Interviewer: The site on this Campylobacter HMA domain-containing protein is mostly helical, with alanines and leucines lying among lysines and acidic residues. How does an antibody Fv cover the greasy patches while accommodating the charges beside them?

The target sequence is: MKKFNLKNLDCANCAAQIEANVAKLDGVNSVSVNFLTTTMKIDFDENRRDEIIEKIKQVIKKLEPDTILEV

The starting Fv is: VH: QVHLVQSGAEVKEPGSSVTVSCKASGGDVPINNFSWVRQAPGQGLEWMGGIFAFLSQATSAQRFQGRVTFTADESTTTVYMDLSSLRSDDTAVYYCAREEVSFGRSASSTSRFFLGSWGQGTLVTVSS VL: EIVMTQSPATLSLSSGERATLSCRASRSVGHFLAWYQQKPGQAPRLLIYDAGKRATGFSARFAGSGSGTEFTLTISSLQSEDSAIYYCQQQYSPAKYTFGQGTKVEIK

The two are predicted to dock like this:
């Protein structure tokens, strides 16, 4: 289980959308986005870390371009 | 309020292809995730796959792989389903549905998609 | 693939009776379960999401419950407009949704 900060996450609907879409990504086993703490807790295939992190960043960019995944 | 309007009914020969369009209008209609669901006469609902705009990918159910393609035109807010190599058991009503996300009621709730808005359906009849 | 099994296939009841519809998943789907109502000649309509949250526009007579592999839809006082086919759907396997085969509810 990894934990990442989501800088500039200020929209509850955006948090829900990020969570639901990241859960669809291949290699993601579970994900939770907490809007109040602006954090993502995620379990994913560590052998595909760079690929999955890049896909997460692209999902966030489409949904809320000002939100930054801090790796 | 989102409205999904699908293209009209089609009659097709076996071995041909069909394209069904689904145009989204009204409400908060940015690019979204869409699913396609079909229903043969007198039968239940069958998920075919979808186009997931926020993931920049499409996915099809295994039984349709190699025969179905999902595409989107962002400028017209229209999604398309293309089904090839038609056979008589492809006779069905084809629905598009927009995926919607619920807000969790607590910080520990997770968010998932449900099929909140449905098109009117498109009957595709493949002659035997 | 997660197989969704609904029972009964047909439920014939009098107006005002309590209808109980069951949906069983072949493996745990947590609470990621939706119910849809489909009337003849119409598209399906979302009824219940997240196992027990009722969609806008449906009476409190509709209640969903369950988690894991066992789910129930209850209609507490059956009305004539409730005659429809009801489908459950799991959304636990992201991007690989499956539906139950449906339960037809009819008023005798």
């Amino acid at each position: 289980m990894k934990k990442f900060n989501l800088k500039n996450l200020d929209c509850a609907n955006c948090a829900a959308q990020i969570e639901a879409n990241v859960a669809k990504l291949d290699g993601v086993n579970s994900v939770s986005v907490n809007f109040l703490t602006t954090t993502m807790k995620i379990d994913f295939d560590e052998n595909r870390r760079d690929e999955i992190i890049e896909k997460i960043k692209q999902v966030i960019k489409k949904l809320e371009p000002d939100t930054i995944l801090e790796v | 309020q989102v409205h999904l309007v699908q293209s009209g009914a089609e009659v097709k020969e076996p071995g041909s292809s069909v394209t069904v369009s689904c145009k989204a209008s009204g409400g908060d209609v940015p690019i979204n995730n869409f699913s396609w669901v079909r229903q043969a006469p007198g039968q239940g609902l069958e998920w075919m796959g979808g186009i997931f705009a926020f993931l920049s990918q499409a996915t099809s159910a295994q039984r349709f792989q190699g025969r179905v393609t999902f595409t989107a035109d962002e400028s017209t807010t229209t999604v398309y389903m293309d089904l090839s190599s038609l056979r008589s058991d492809d006779t069905a009503v084809y629905y598009c549905a927009r995926e919607e996300v619920s807000f969790g009621r607590s910080a520990s709730s997770t968010s998932r998609f449900f099929l909140g808005s449905w098109g009117q359906g498109t009957l595709v009849t493949v002659s035997s | 693939e997660i197989v969704m099994t609904q029972s009964p296939a047909t439920l014939s009841l009098s107006s005002g009776e309590r209808a109980t519809l069951s949906c069983r998943a072949s493996r745990s789907v947590g609470h990621f379960l939706a119910w849809y109502q489909q009337k003849p000649g119409q598209a399906p309509r979302l009824l219940i999401y997240d196992a027990g949250k009722r969609a806008t526009g449906f009476s409190a007579r509709f209640a969903g419950s369950g988690s894991g592999t066992e789910f129930t839809l209850t209609i507490s006082s059956l009305q004539s407009e409730d005659s429809a086919i009801y489908y459950c759907q799991q959304q636990y396997s992201p991007a690989k949704y499956t539906f139950g085969q449906g339960t037809k509810v009819e008023i005798k």

Designer: It has to match shape and charge locally, which we can examine one swap at a time. All structures and binding effects here are model predictions, not experimental findings. Numbering runs sequentially along each chain, rather than by an antibody scheme.

Interviewer: What does VH Glu99Leu do in CDR-H3?

Designer: It is predicted to be very harmful. Glu99 forms a salt bridge with target Lys24, and with leucine there is no reliable pose for the complex. Removing the lysine's charge partner is the likely cause.

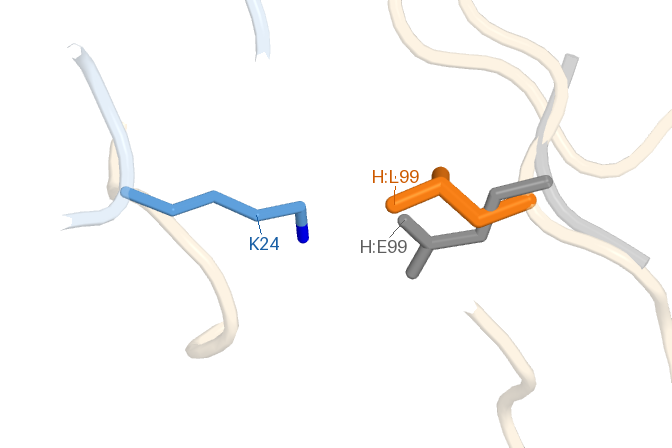
VH Glu99Leu, overlaid on the earlier pose near target Lys24, with the old side chain gray, the new one orange and target residues blue. Throughout, dashed lines are the polar contacts of just the one model drawn; only those that persist from model to model count as bonds in the text.

Interviewer: And VH Ser109Leu, further along that loop?

Designer: That ranks lower than the start. Serine only grazes target Glu19, and the leucine design has no dependable pose, so contacts offer little explanation.

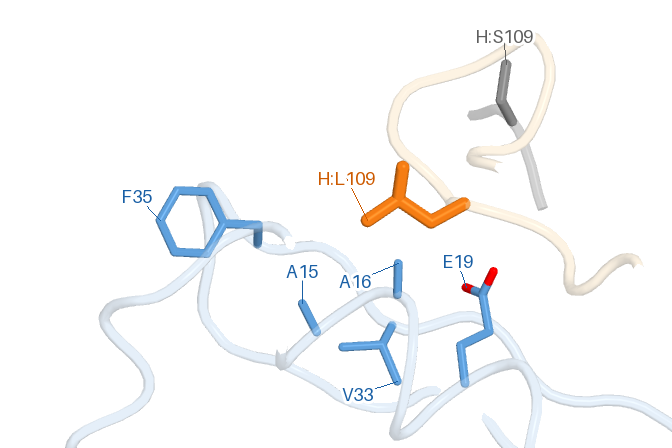
VH Ser109Leu, overlaid on the earlier pose, with target Ala15, Ala16, Glu19, Val33 and Phe35.

Interviewer: How about VH Phe52Trp in CDR-H2?

Designer: It is predicted to be harmless, ranking about level with the start. Phenylalanine hardly reaches target Lys24, whereas tryptophan rests against it, and VL Pro94 gains a backbone hydrogen bond to the same lysine. The added contact brings no clear advantage, so the starting design stays.

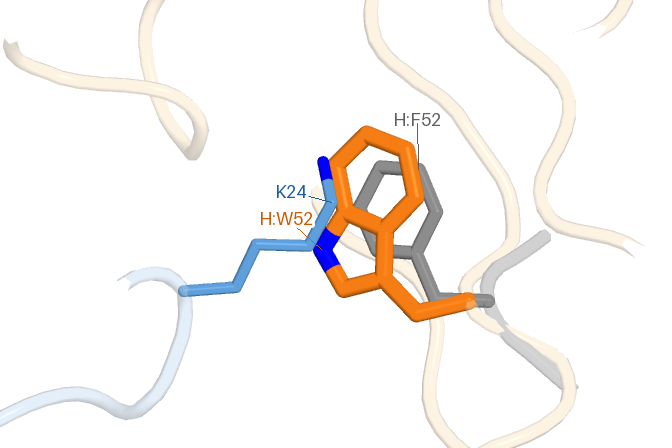
VH Phe52Trp beside target Lys24.

Interviewer: What happens with VH Val101Ser in CDR-H3?

Designer: This swap is expected to hurt. Valine lies against target Ala16, Gln17 and Ala20, and the serine design cannot be placed with confidence. A small polar side chain probably covers that alanine-rich helix face poorly.

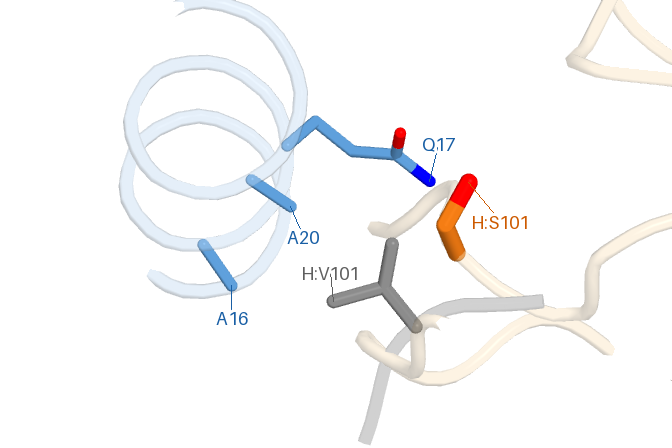
VH Val101Ser, overlaid on the earlier pose, with target Ala16, Gln17 and Ala20.

Interviewer: And VH Thr110Trp, in the same loop?

Designer: The design underperforms in silico. Threonine just brushes target Glu19 and Val31, and tryptophan leaves the pose uncertain. The large ring may be hard to accommodate, though that is a guess.

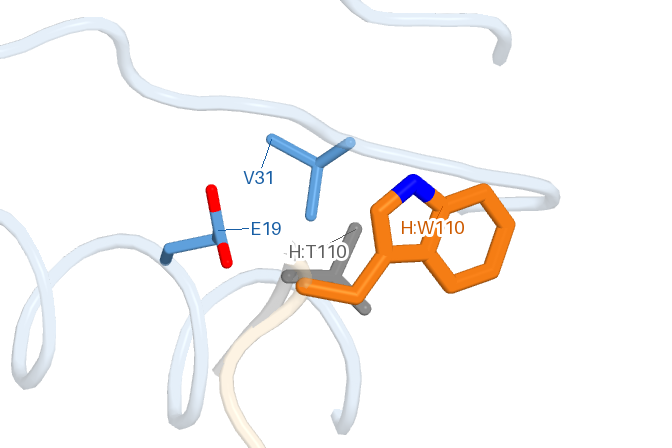
VH Thr110Trp with target Glu19 and Val31.

Interviewer: What about its neighbor, VH Ser111Trp?

Designer: It is predicted to diminish binding. Serine sits against target Ala16 and hydrogen-bonds to Glu19 through both backbone and side chain. No trustworthy pose emerges with tryptophan, which removes the hydroxyl and plausibly crowds a close approach to the helix.

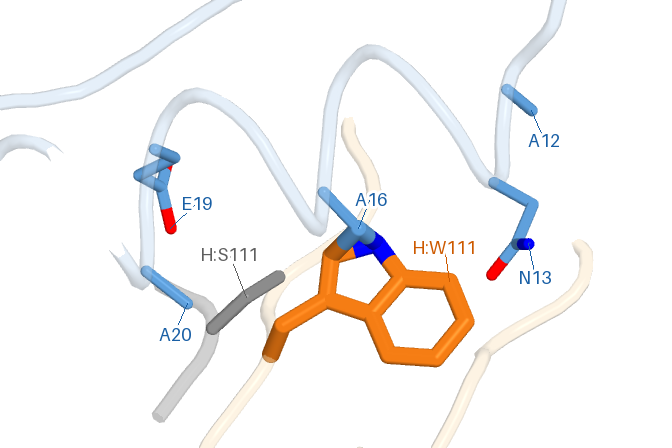
VH Ser111Trp with target Ala12, Asn13, Ala16, Glu19 and Ala20.

Interviewer: How does VH Ser109Lys fare?

Designer: It ranks lower than the start. One might expect lysine to turn serine's faint contact with target Glu19 into a salt bridge, but no convincing pose appears. Lysine and leucine both extend well beyond serine, so length could be their shared difficulty.

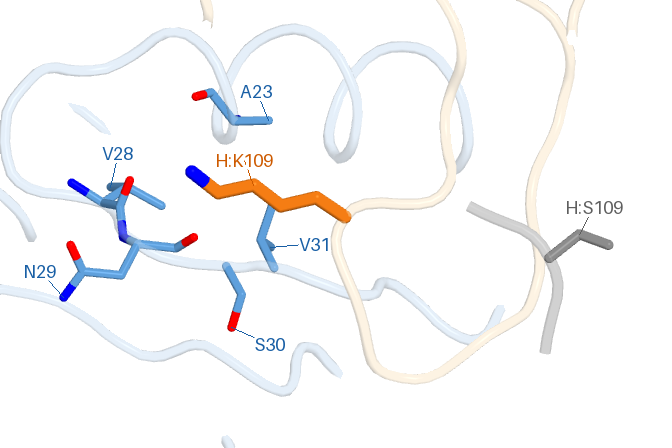
VH Ser109Lys, overlaid on the earlier pose, with target Ala23, Val28, Asn29, Ser30 and Val31.

Interviewer: VH Arg112Lys keeps a positive charge in CDR-H3. What is the result?

Designer: It is predicted to be harmful. Arginine only skims target Ala20 and Ala23, yet the lysine design has no reliable pose. Those contacts do not explain the loss; perhaps the guanidinium group helps shape the loop.

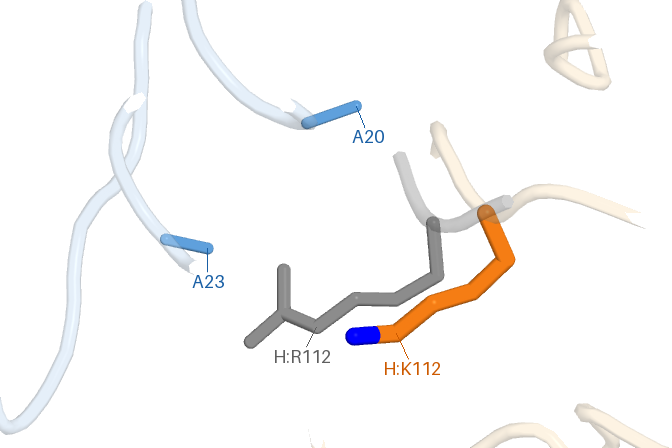
VH Arg112Lys with target Ala20 and Ala23.

Interviewer: What does VH Phe52Met do in CDR-H2?

Designer: It is predicted to boost binding greatly, and it becomes the best design so far. Where phenylalanine scarcely meets target Lys24, methionine settles against Asn21, Lys24 and Leu25. Since tryptophan changes little here, a flexible, unbranched chain seems to fit better than a rigid ring.

The surroundings shift too. VH Pro30 now meets target Leu63, and VH Ile31 meets target Asn21 and Val59. Meanwhile VH Ala53 loses its backbone hydrogen bond to target Lys62, and VH Phe54 leaves target Asn21 and Leu63. The benefit may come partly from this reseating.

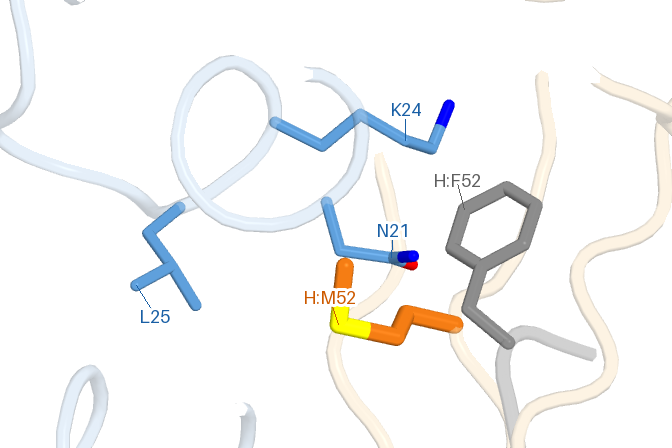
VH Phe52Met with target Asn21, Lys24 and Leu25.

Interviewer: On that background, what about VH Val101Phe?

Designer: It outperforms the Met52 design in silico and is carried forward. Valine here contacts target Gln17 and Ala20, while phenylalanine also covers Ala16. Together with the serine result, this suggests that the flat helix face rewards broad nonpolar cover.

Elsewhere, VH Leu55 reaches target Lys55. VH Gln57 trades a hydrogen bond to the target Lys24 backbone for one to Lys55, and leans on Asp26. VH Met52 slips off target Leu25, and VH Ser111 off target Ala16.

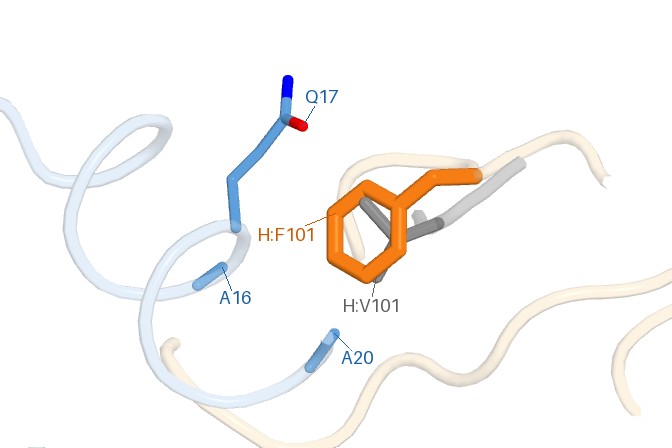
VH Val101Phe with target Ala16, Gln17 and Ala20.

Interviewer: In CDR-H1, what comes of VH Pro30Lys?

Designer: It ranks lower than the best design so far. Lysine keeps proline's contact with target Leu63 and adds a hydrogen bond to its backbone. However, VH Ile31 loses target Val59, and VL Tyr97 loses its hydrogen bond to target Lys24. Although VH Met52 and Gln57 regain their earlier contacts, the losses may outweigh the gains in this setting.

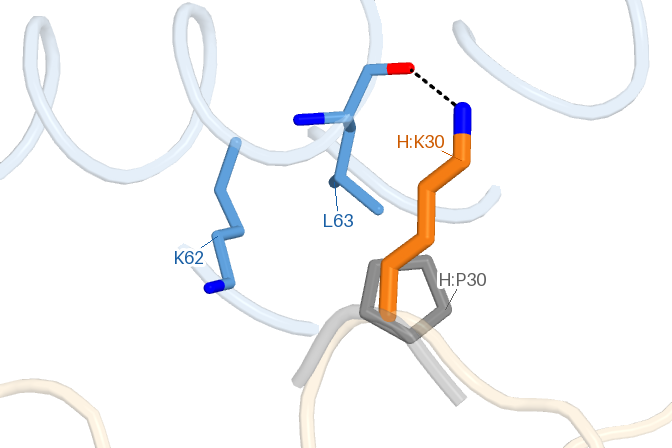
VH Pro30Lys with target Lys62 and Leu63.

Interviewer: And VH Ile31Glu, next door?

Designer: That is expected to hurt badly. Isoleucine nestles among target Asn21, Val59, Lys62 and Leu63, whereas glutamate merely grazes Gln17. VH Pro30, Phe54 and Leu55 lose their contacts with target Leu63, Gln58 and Lys55, respectively, despite a little new packing elsewhere. Burying a carboxylate in this largely greasy patch is probably too costly, even with a lysine nearby.

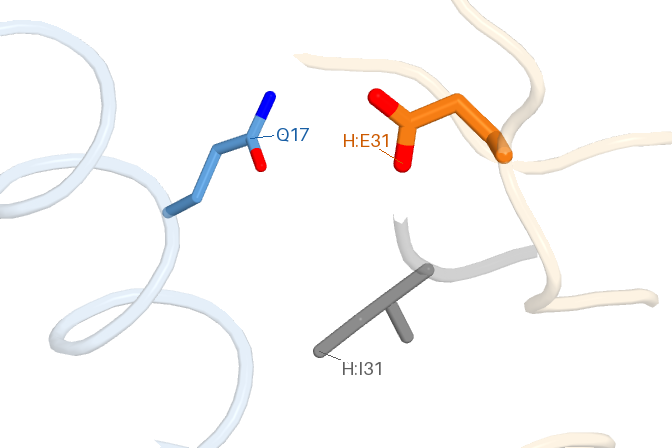
VH Ile31Glu with target Gln17, the earlier binder overlaid on the new pose.

Interviewer: What about VH Asn33Lys, also in CDR-H1?

Designer: It underperforms by a wide margin in silico. Both side chains hydrogen-bond to target Asn21 and lie against Lys24, so the contacts alone do not account for it. A positive charge placed beside target Lys24 is a plausible cause.

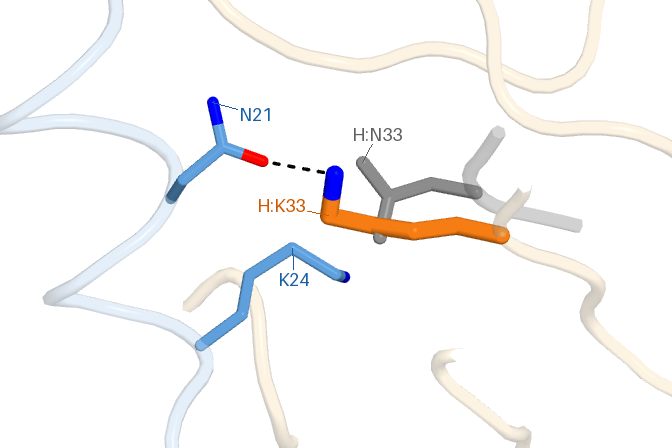
VH Asn33Lys with target Asn21 and Lys24.

Interviewer: Back in CDR-H3, how does VH Ser109Val do?

Designer: It is predicted to be harmless, with no gain worth keeping. Serine's slight touch on target Glu19 gives way to no persistent contact. Compact valine may fit where leucine and lysine do not, although those swaps are made on the starting design, which limits the comparison.

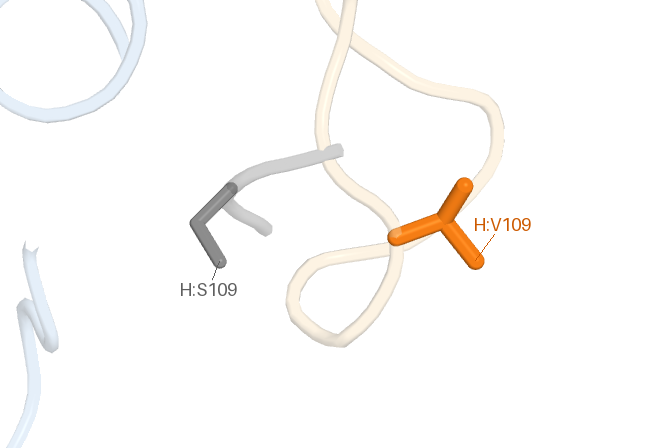
VH Ser109Val, with the earlier binder overlaid on the new pose and no target residue close enough to draw.

Interviewer: VH Leu55Ile exchanges one isomer for another in CDR-H2. What follows?

Designer: The swap is predicted to diminish binding. Leucine lies against target Lys55 and Gln58, but isoleucine keeps only Gln58. The VL Tyr97 hydrogen bond also goes, while VH Met52 and Gln57 recover their earlier contacts. Branching closer to the backbone may leave the side chain poorly shaped to reach the lysine.

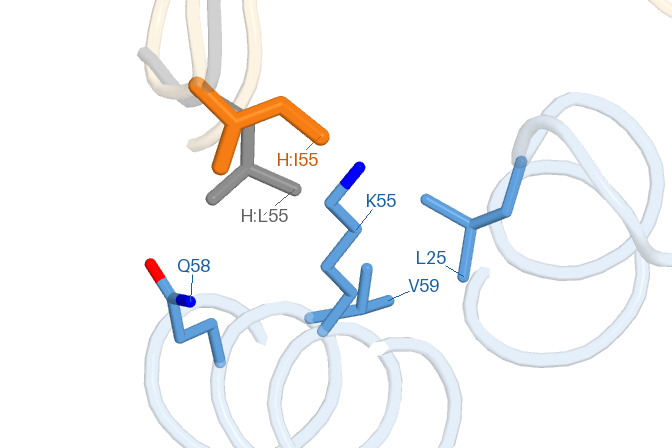
VH Leu55Ile with target Leu25, Lys55, Gln58 and Val59.

Interviewer: What does VL Tyr97Trp do in CDR-L3?

Designer: It ranks about the same as the best design so far, which stays in place. Tyrosine's hydrogen bond to target Lys24 disappears, tryptophan makes no lasting contact, and VL Pro94 comes off target Ala23. That hydrogen bond therefore looks dispensable, and its loss is a weak explanation for the Lys30 and Ile55 results.

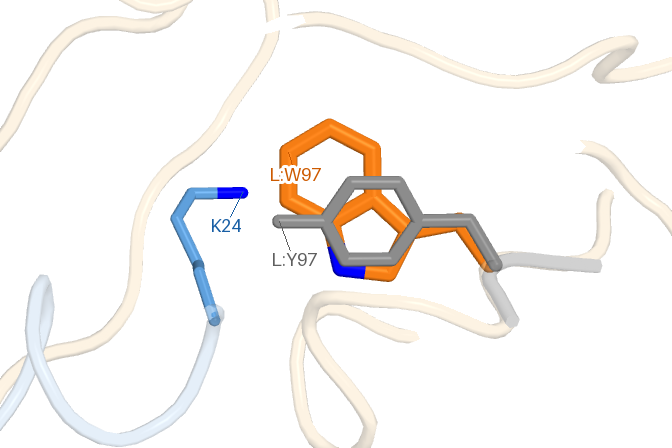
VL Tyr97Trp near target Lys24.

Interviewer: And VH Gln57Asp in CDR-H2?

Designer: It is predicted to be helpful, making this the best design so far. Glutamine rests on target Leu25 and Asp26 and hydrogen-bonds to Lys55. Aspartate stays against Leu25, hydrogen-bonds to the Asp26 backbone and forms a salt bridge with Lys55. That charge pairing probably contributes to the gain.

VH Thr59 also picks up a hydrogen bond to target Asp26, and VH Met52 exchanges its contact with target Lys24 for Leu25. The VL Tyr97 hydrogen bond is lost here too.

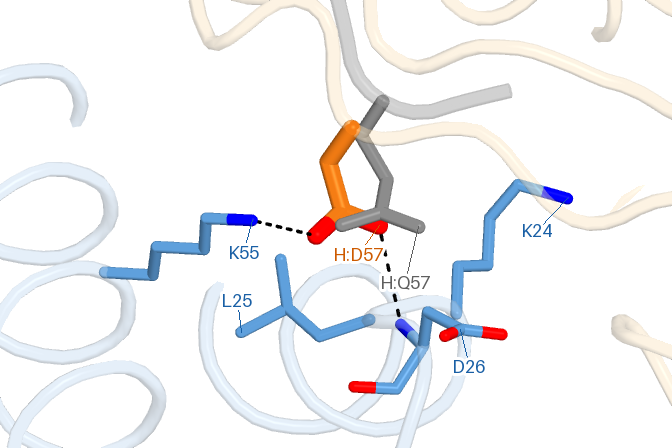
VH Gln57Asp with target Lys24, Leu25, Asp26 and Lys55.

Interviewer: With Asp57 present, what does VH Pro30Lys do?

Designer: This time it is predicted to be harmless, but it offers no advantage and proline stays. Lysine again keeps the contact with target Leu63 and bonds to its backbone, now without the losses elsewhere. Its effect seems to depend on the surrounding interface, and the extra hydrogen bond yields no net gain on either background.

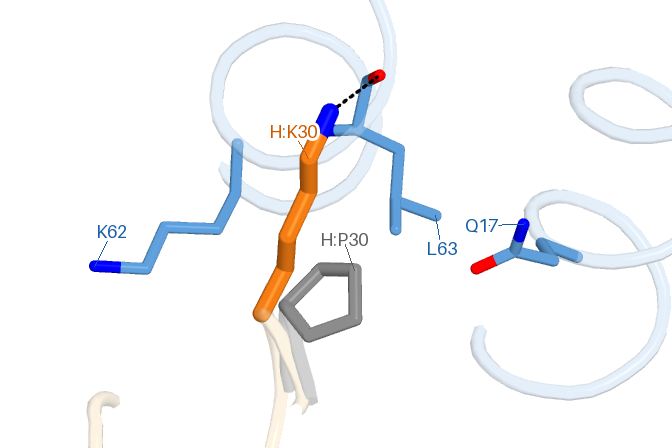
VH Pro30Lys with target Gln17, Lys62 and Leu63.

Interviewer: Which design comes out best overall?

Designer: The one carrying VH Phe52Met+Val101Phe+Gln57Asp. It ranks far higher than the start, and its interface is predicted with confidence.

Its sequence is: VH: QVHLVQSGAEVKEPGSSVTVSCKASGGDVPINNFSWVRQAPGQGLEWMGGIMAFLSDATSAQRFQGRVTFTADESTTTVYMDLSSLRSDDTAVYYCAREEFSFGRSASSTSRFFLGSWGQGTLVTVSS VL: EIVMTQSPATLSLSSGERATLSCRASRSVGHFLAWYQQKPGQAPRLLIYDAGKRATGFSARFAGSGSGTEFTLTISSLQSEDSAIYYCQQQYSPAKYTFGQGTKVEIK

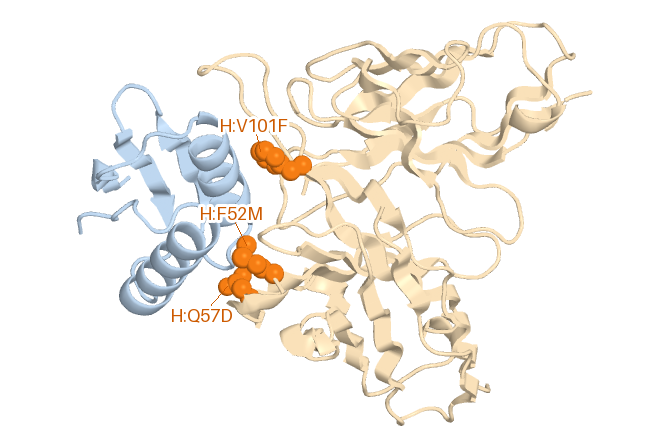
The whole final complex, with the target pale blue, the binder pale orange and side chains that differ from the start as orange spheres.

Interviewer: So what does this target want from a binder?

Designer: The predictions favor nonpolar cover shaped to each patch. Flexible VH Met52 fits against target Asn21 and Leu25, and aromatic VH Phe101 spans target Ala16, Gln17 and Ala20. VH Ile31 fills the patch around target Val59 and Leu63, while VH Leu55 lies along target Lys55 and Gln58. VH Phe54, Phe103 and Phe113 add further packing, though no swap tests them.

They also favor acidic partners for two target lysines, VH Glu99 for Lys24 and VH Asp57 for Lys55, with neutral VH Asn33 bonding to target Asn21. VL contributes little direct contact.

The predictions argue against removing the acid at VH 99, introducing a charge at VH 31 or 33, or putting serine at VH 101. Isoleucine at VH 55, long or bulky side chains at VH 109 to 111, and lysine in place of VH Arg112 are also disfavored. An extra contact is worth little unless the rest of the interface stays well seated.